Interviewer: The target is the Mut7-C RNAse domain-containing protein from a Thermoprotei archaeon.

Target sequence: MTYDFIVDSMLGKTAKWLRVLGYSVYYDADSEDSYLIDLAKKHGAELITRDKKLFHKALKEGVRAVLITGISNREILKELKSELNIRLFIDIDKTRCPKCNGLLRKMPRDQVKERVPLGVWESYDIFFVCGECGAVYWMGKHFKSMKKILDSIRGD

Starting minibinder: GYRERYAEIRTKEEAFEVVEVLVELEKKDLESGYDIERFFLKALKKASPEVRQAFLDELERKSGDSEIHQEFWNELYN

Here is the predicted structure of the unmutated complex.
Amino acid sequence: MTYDFIVDSMLGKTAKWLRVLGYSVYYDADSEDSYLIDLAKKHGAELITRDKKLFHKALKEGVRAVLITGISNREILKELKSELNIRLFIDIDKTRCPKCNGLLRKMPRDQVKERVPLGVWESYDIFFVCGECGAVYWMGKHFKSMKKILDSIRGD
Amino acid sequence: GYRERYAEIRTKEEAFEVVEVLVELEKKDLESGYDIERFFLKALKKASPEVRQAFLDELERKSGDSEIHQEFWNELYN
């Protein structure tokens, strides 16, 4: 397993978004700067950071890096599109677990009963389960909200 | 601030207040919201099962089928 991106601890929402977009992403809220740079070297990954000191250190050590300045998720995704040409659409067959970066698999509705809120189970027929952490996902209202944000960036 | 006020979430009323904060936070769509969400998650993991369940029920009621509901379900699900 190889990471596409190493994301600093300040950018947890960004890490989740990139995983939803299908990228393999390292994120740990407790990680140290030297470890992130070493990991980026090991995987040939791009480092994404809000920390100017880490950004400059990465560049000095030959690690590709992007310095994020946006505040909203939309602004940050727009920066990443500009800097890295990230995809701005969700392919559900390639989405990674936003929680742990694991691979998702489609799960029949009957196999997820009691693993999701009852109202959700009654409302949806298709579920996705992470093989690594067991998290369960469905394509609800939030999926439409994410698509709207991505569409708005493409319309710029 | 909220870190001192909600370092422990001991009652259903406190859980409901946290739901209100999280719902308003989600509307802002800010990257920095993640740190606040993580703080509340840590506090909820230490809360009684009854308080956690009250939180999840209220979050579902207030935010419905939202990202924050799905995230907190997956983090607090047993």
């Amino acid at each position: 397993m190889t990471y596409d991106f190493i994301v600093d601890s300040m950018l947890g929402k960004t890490a989740k978004w990139l995983r939803v977009l299908g990228y393999s992403v390292y994120y740990d809220a407790d990680s140290e700067d030297s470890y992130l740079i070493d990991l980026a070297k090991k995987h040939g990954a791009e480092l994404i950071t809000r920390d100017k000191k880490l950004f400059h250190k990465a560049l000095k050590e030959g690690v590709r890096a992007v310095l994020i300045t946006g505040i909203s998720n939309r602004e940050i995704l727009k920066e990443l599109k500009s800097e890295l040409n990230i995809r701005l659409f969700i392919d559900i067959d390639k989405t990674r677990c936003p929680k742990c970066n694991g691979l998702l698999r489609k799960m029949p509705r009957d196999q997820v009963k009691e693993r999701v809120p009852l109202g959700v189970w009654e409302s949806y027929d298709i579920f996705f389960v992470c093989g690594e952490c067991g998290a369960v996902y469905w394509m609800g209202k939030h999926f439409k909200s994410m698509k709207k944000i991505l569409d708005s960036i493409r319309g710029d | 601030g909220y870190r001192e006020r909600y370092a422990e979430i001991r009652t259903k009323e406190e859980a409901f207040e946290v739901v209100e904060v999280l719902v308003e936070l989600e509307k802002k769509d800010l990257e920095s919201g993640y740190d606040i969400e993580r703080f509340f998650l840590k506090a909820l993991k230490k809360a009684s099962p009854e308080v956690r369940q009250a939180f999840l029920d209220e979050l579902e009621r207030k935010s419905g089928d939202s990202e924050i509901h799905q995230e907190f379900w997956n983090e607090l699900y047993n």

Designer: All structures and binding effects discussed here are computed, not measured.

Interviewer: What does Tyr34Phe+Tyr77Arg do to the starting binder?

Designer: It ranks far worse. In helix 3, Tyr34 rests against target Gly12, Lys13, Lys16 and Tyr27, while Phe34 makes no lasting contact. In helix 5, Arg77 trades a hydrogen bond to the backbone of target Glu114 for one to Gly134 and puts positive charge beside target Arg115. Repulsion may contribute, but the two effects can't be separated.

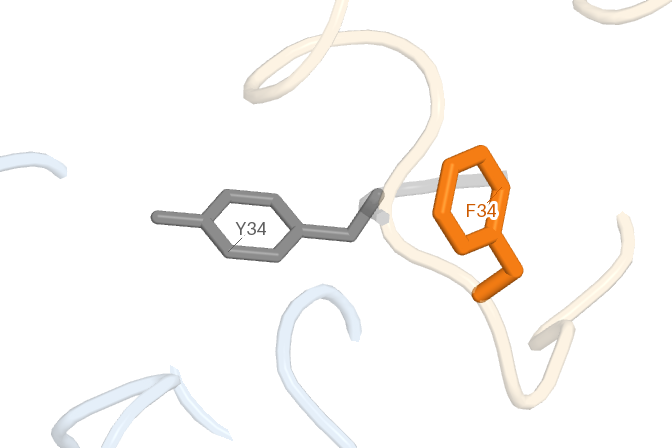
Tyr34Phe, with the old binder laid onto the new pose and no target residue near enough to draw; close-ups show old side chains in gray, new ones in orange and target residues in blue. These views use one predicted model apiece and draw its polar contacts as dashes; a bond that most other predictions lack is treated as absent in the text.

Interviewer: And Glu75Ile, in helix 5?

Designer: Computed binding goes down. Glu75 forms a salt bridge with target Lys99. Isoleucine still touches that lysine but cannot pair with its charge, which may explain the drop.

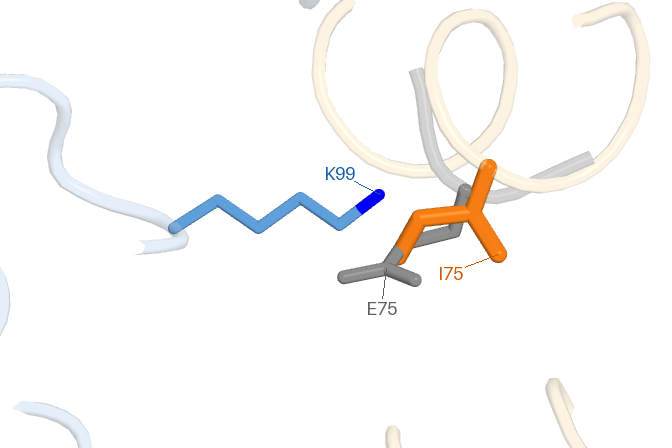
Glu75Ile beside target Lys99.

Interviewer: How does Glu31Met, in helix 3, fare?

Designer: It is predicted to bind more weakly. Glu31 hydrogen-bonds to the backbone of target Gly12, Lys13 and Thr14, and to the Thr14 side chain. Such exposed backbone at the start of a helix typically suits a carboxylate. Methionine fits against target Leu11, Arg50 and Ile76 and keeps the backbone bond to Ile71, but that apparently doesn't replace the polar network.

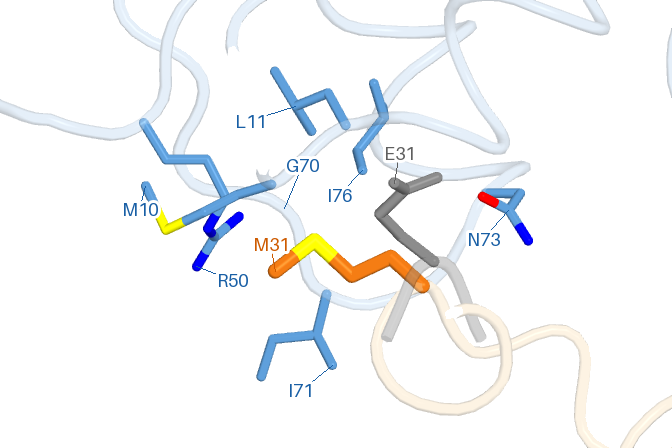
Glu31Met among target Leu11, Arg50, Ile71 and Ile76.

Interviewer: What about Asp29Leu+Tyr77Phe?

Designer: The ranking is essentially unchanged, and the baseline stays. In the loop before helix 3, Leu29 keeps the backbone-to-backbone bond with target Asn73 but loses aspartate's other contacts there. Phe77, lacking a hydroxyl, only grazes target Glu114 and Arg115, and binder Gln70 loses its bond to target His142. These contacts seem dispensable, unless the substitutions offset each other.

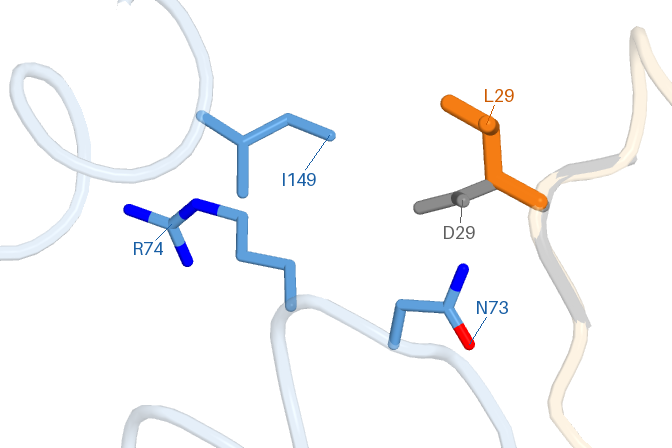
Asp29Leu near target Asn73, Arg74 and Ile149.

Interviewer: What happens with Gln70Phe, in helix 5?

Designer: Predicted affinity is lower. Gln70 lies along target Tyr137 and Trp138, hydrogen-bonding to the Trp138 backbone and to His142. Phenylalanine touches all three but bonds to none, so this strand edge seems to need a polar partner despite its aromatic side chains.

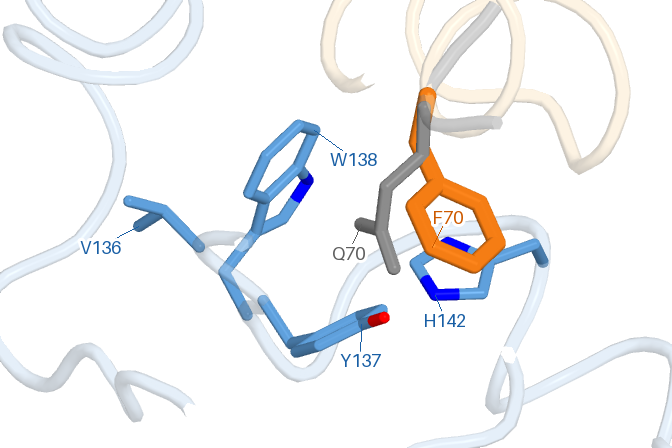
Gln70Phe with target Val136, Tyr137, Trp138 and His142.

Interviewer: And Val18Ala, in helix 2?

Designer: That candidate ranks better and becomes the baseline. Neither residue stays in contact with the target, so contacts don't explain the gain. Alanine favors helices more than valine does, which might help the binder hold its shape.

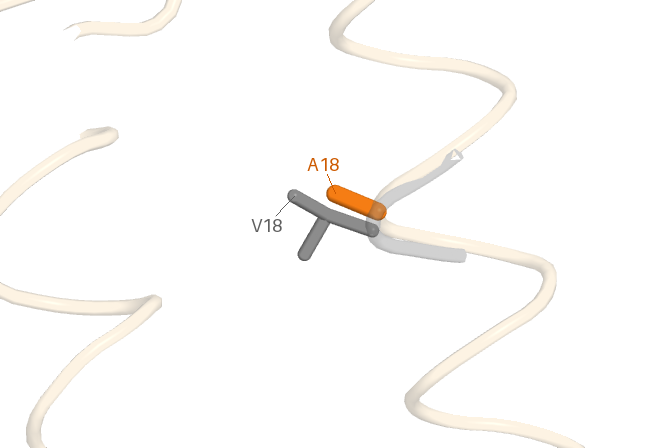
Val18Ala, with no target residue near enough to draw.

Interviewer: How does Glu31Thr+Glu67Val compare with that baseline?

Designer: Computed binding goes down sharply. Thr31, probably too short, loses the glutamate's hydrogen bonds and merely brushes target Lys13 and Ile71. In helix 5, Val67 still touches target His142 but gives up the salt bridge that Glu67 makes with Lys13 in this baseline. Binder Asp29 also loses much of its hold on target Asn73. New bonds from binder Ser32 and Asp65 evidently don't compensate.

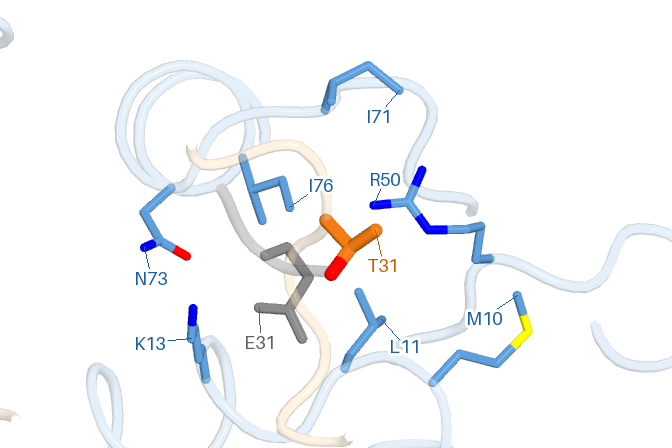
Glu31Thr among target Leu11, Lys13, Arg50 and Ile71.

Interviewer: What comes of His69Tyr+Gln70Phe?

Designer: It ranks far worse. Tyr69 sits against target Pro117, as histidine does, while Phe70 again forfeits the bond to the target's Trp138 backbone. Binder Leu30 and Trp73 also lose their packing against target Ser72 and Arg115, respectively. Gln70Phe alone costs less, hinting that tyrosine adds a penalty, though that comparison uses an earlier baseline.

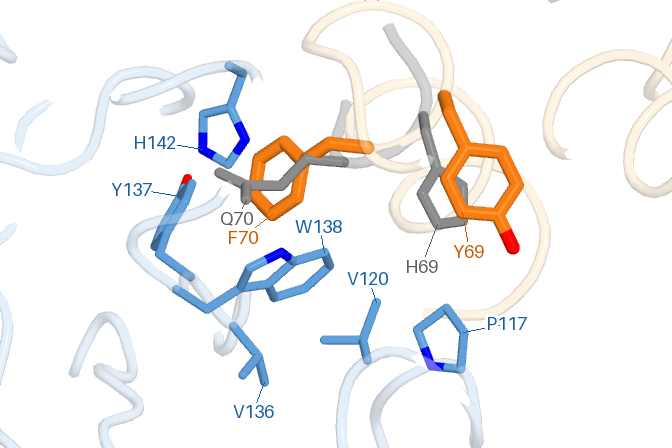
His69Tyr+Gln70Phe near target Pro117, Tyr137, Trp138 and His142.

Interviewer: And Asn74Met, also in helix 5?

Designer: Predicted affinity is lower. Asn74 hydrogen-bonds to the backbone of target Val136, whereas methionine only leans on Ala135 and Val136. Binder Gln70 switches its bond from target Trp138 to Val136, and binder Trp73 loses its bond to the target's Arg115 backbone. The small amide may keep this whole stretch aligned.

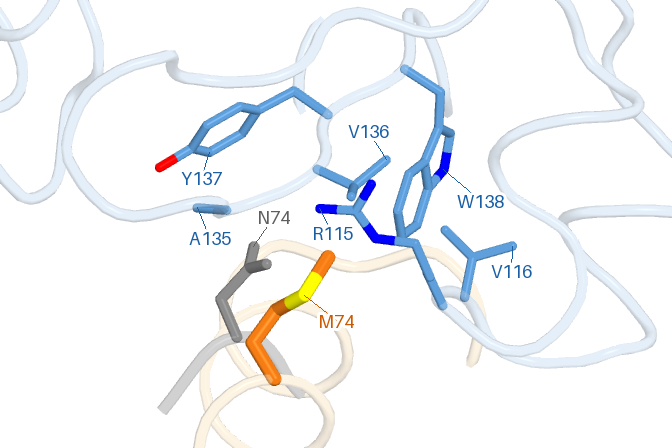
Asn74Met near target Arg115, Ala135, Val136 and Trp138.

Interviewer: What does Glu75Arg do?

Designer: Computed binding goes down. Arginine stays against target Lys99 but cannot form the salt bridge, and a new bond from the binder's Asn74 backbone to that lysine doesn't rescue it. Together with the isoleucine result, this suggests a preference for an acid here.

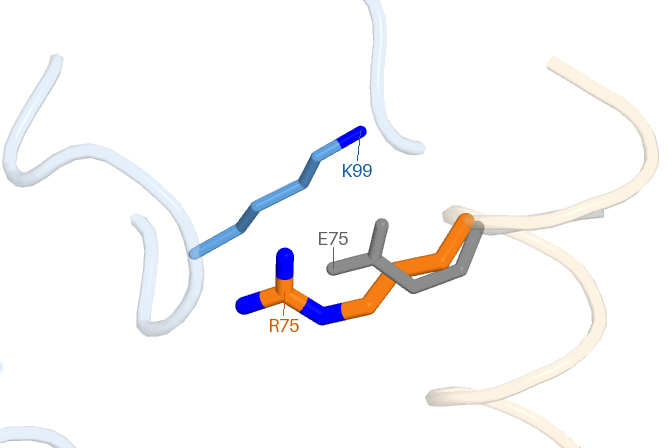
Glu75Arg beside target Lys99.

Interviewer: How about Tyr77Phe+Asn78Lys, at the binder's C-terminus?

Designer: It ranks far worse, and the complex can't be modelled reliably, so its contacts are unknown. In the baseline, Tyr77 bonds to the backbone of target Glu114, and Asn78 skims Gly134 and Ala135. Phe77 is tolerated alongside Leu29, which casts suspicion on the lysine, but no candidate isolates it.

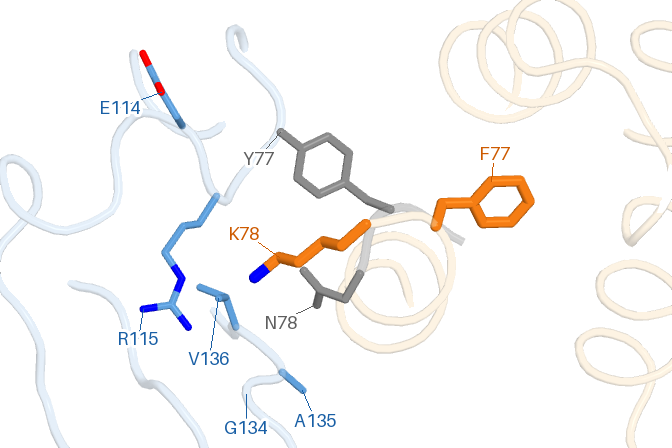
Tyr77Phe+Asn78Lys laid onto the earlier design's pose, near target Glu114, Arg115, Gly134 and Ala135.

Interviewer: And Tyr34Trp+Glu37Arg, both in helix 3?

Designer: The pair is predicted to bind more weakly. Trp34 keeps tyrosine's contacts and adds a hydrogen bond to target Tyr27. Arg37, however, replaces a salt bridge to target Lys13 with positive charge near Lys13 and Lys16, and binder Glu67 loses its own bridge to Lys13. Repulsion is the likelier cause, though tryptophan's separate effect is unknown.

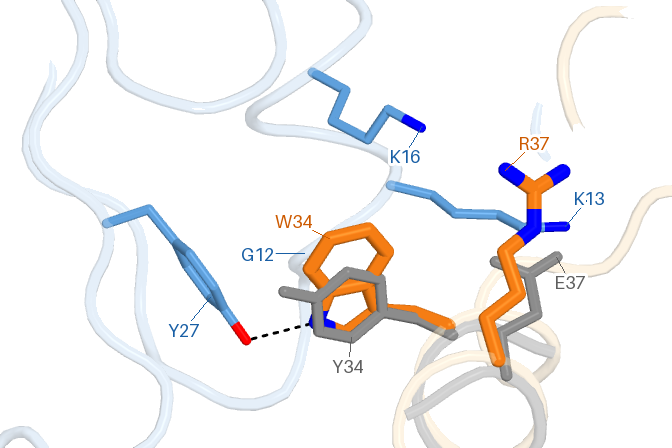
Tyr34Trp+Glu37Arg with target Gly12, Lys13, Lys16 and Tyr27.

Interviewer: What is the result of Tyr34Phe+Glu60Ala?

Designer: It ranks worse. Here Phe34 retains tyrosine's packing, while Ala60, in helix 4, loses a faint contact around target Pro117 and Val120. Elsewhere, binder Glu31 loses its bond to the side chain of target Thr14, and binder Asp65 loosens from target Gly140 and Lys141. Those indirect losses may matter, but I can't assign them to either substitution.

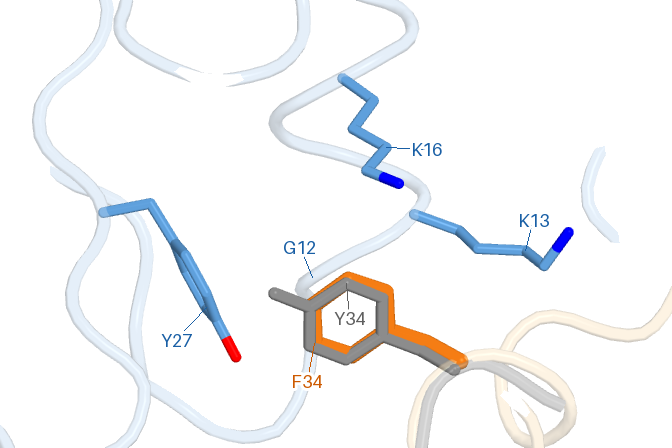
Tyr34Phe with target Gly12, Lys13, Lys16 and Tyr27.

Interviewer: And Glu31Gln+Glu67Lys?

Designer: Predicted affinity is much lower, with no trustworthy binding arrangement to inspect. In the baseline, both glutamates contact target Lys13. Neutralizing one and reversing the other plausibly spoils the match to this basic patch, though their shares are unclear.

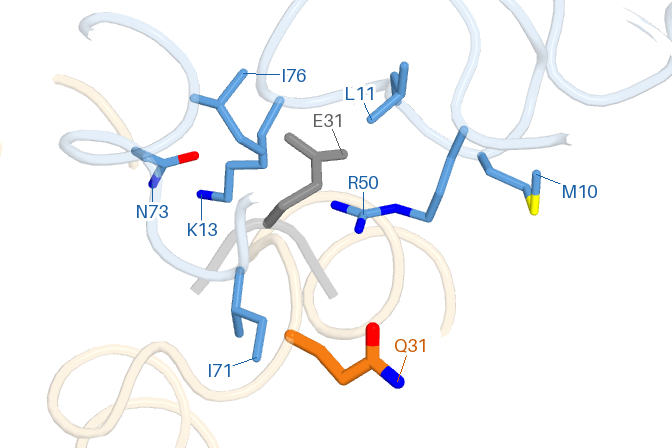
Glu31Gln laid onto the earlier design's pose, near target Leu11, Lys13, Arg50 and Ile71.

Interviewer: How does Gln70Leu do?

Designer: Computed binding goes down. Like phenylalanine, leucine touches target Tyr137, Trp138 and His142 without bonding to the Trp138 backbone. Since a smaller hydrophobe also falls short, the missing hydrogen bond is a better explanation than bulk alone.

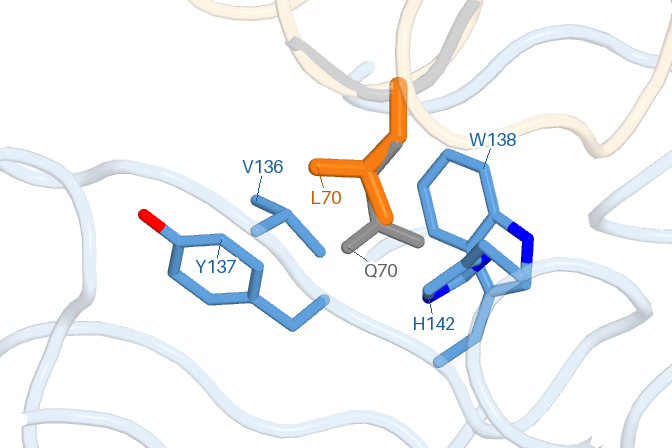
Gln70Leu with target Val136, Tyr137, Trp138 and His142.

Interviewer: What about Glu67Gln+Asn74Tyr?

Designer: This candidate ranks far worse. Gln67 stays against target His142 but loses the salt bridge to Lys13. Tyr74 bonds to the backbone of target Cys133 instead of Val136, and binder Gln70 and Trp73 lose their original backbone partners, just as with Met74. That repetition suggests larger residues at 74 disturb their neighbors, although Gln67 may contribute to the drop.

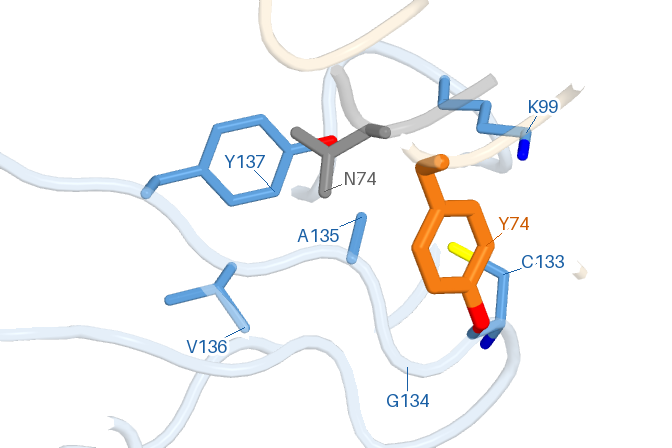
Asn74Tyr near target Cys133, Gly134, Ala135 and Val136.

Interviewer: And Val23Leu+Ile68Leu, in helices 2 and 5?

Designer: The pair is predicted to bind more tightly and becomes the baseline. Neither position holds a contact with the target, before or after, so the interface offers no explanation. Leucine's helix preference or better internal packing might be responsible. The salt bridges from binder Glu67 to target Lys13 and binder Glu75 to target Lys99 actually disappear, so neither looks essential.

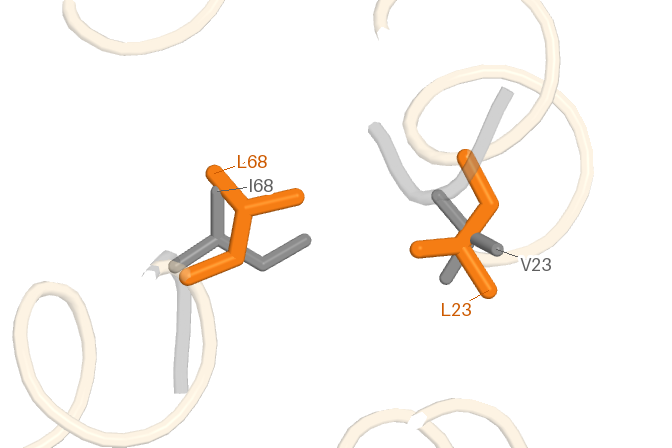
Val23Leu+Ile68Leu, with no target residue near enough to draw.

Interviewer: What does Glu37Lys do?

Designer: Computed binding goes down steeply. The salt bridge to target Lys13 gives way to a positive charge beside Lys13 and Lys16. Binder Glu75 regains its bridge to target Lys99, and binder Leu30 and Asp65 gain hydrogen bonds, but these aren't enough. This lone substitution supports the charge explanation for Arg37.

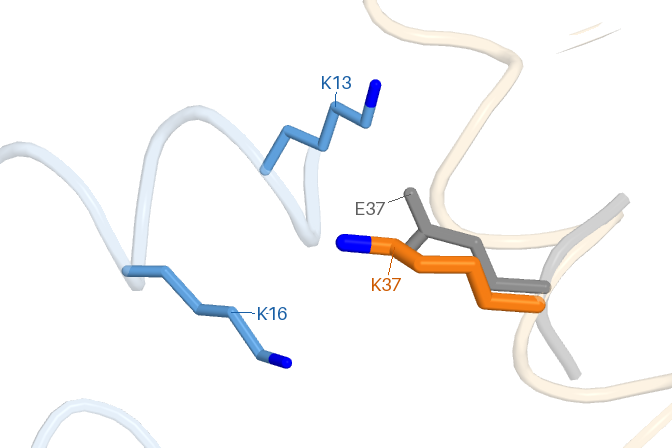
Glu37Lys beside target Lys13 and Lys16.

Interviewer: Which design comes out best overall?

Designer: The one carrying Val18Ala+Val23Leu+Ile68Leu. It ranks far better than the start, and its interface is modelled with confidence.

Final sequence: GYRERYAEIRTKEEAFEAVEVLLELEKKDLESGYDIERFFLKALKKASPEVRQAFLDELERKSGDSELHQEFWNELYN

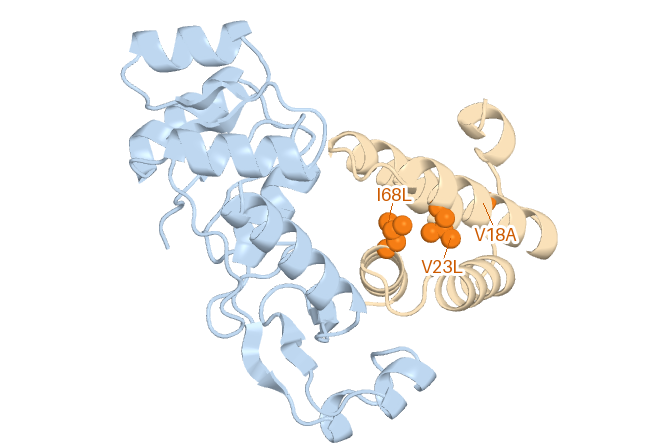
The final complex, with the target pale blue, the binder pale orange and side chains that differ from the start as orange spheres.

Interviewer: So what does this target want from a binder?

Designer: The predictions favor acids facing the target's Lys13 and Lys16 region. Binder Glu31 caps the backbone from target Gly12 to Thr14, Glu37 pairs with Lys13, and Tyr34 lays a ring between the lysines and Tyr27. Binder Glu26 and Glu71 add salt bridges in the final model, though neither is tested.

Along the target's Val136 to Trp138 strand, they favor amides that bond to backbone, namely binder Gln70 and Asn74. Binder Trp73 covers target Arg115 to Pro117 and Asp65 engages Tyr124 and Lys141, both also untested. Glutamate is preferred at binder position 75, even though its salt bridge comes and goes.

They argue against positive charge at binder position 37 and against trading the hydrogen bonds at 31, 70 or 74 for hydrophobic contact. The predicted gains come from keeping those residues and replacing valine or isoleucine with alanine or leucine at helical positions that don't contact the target.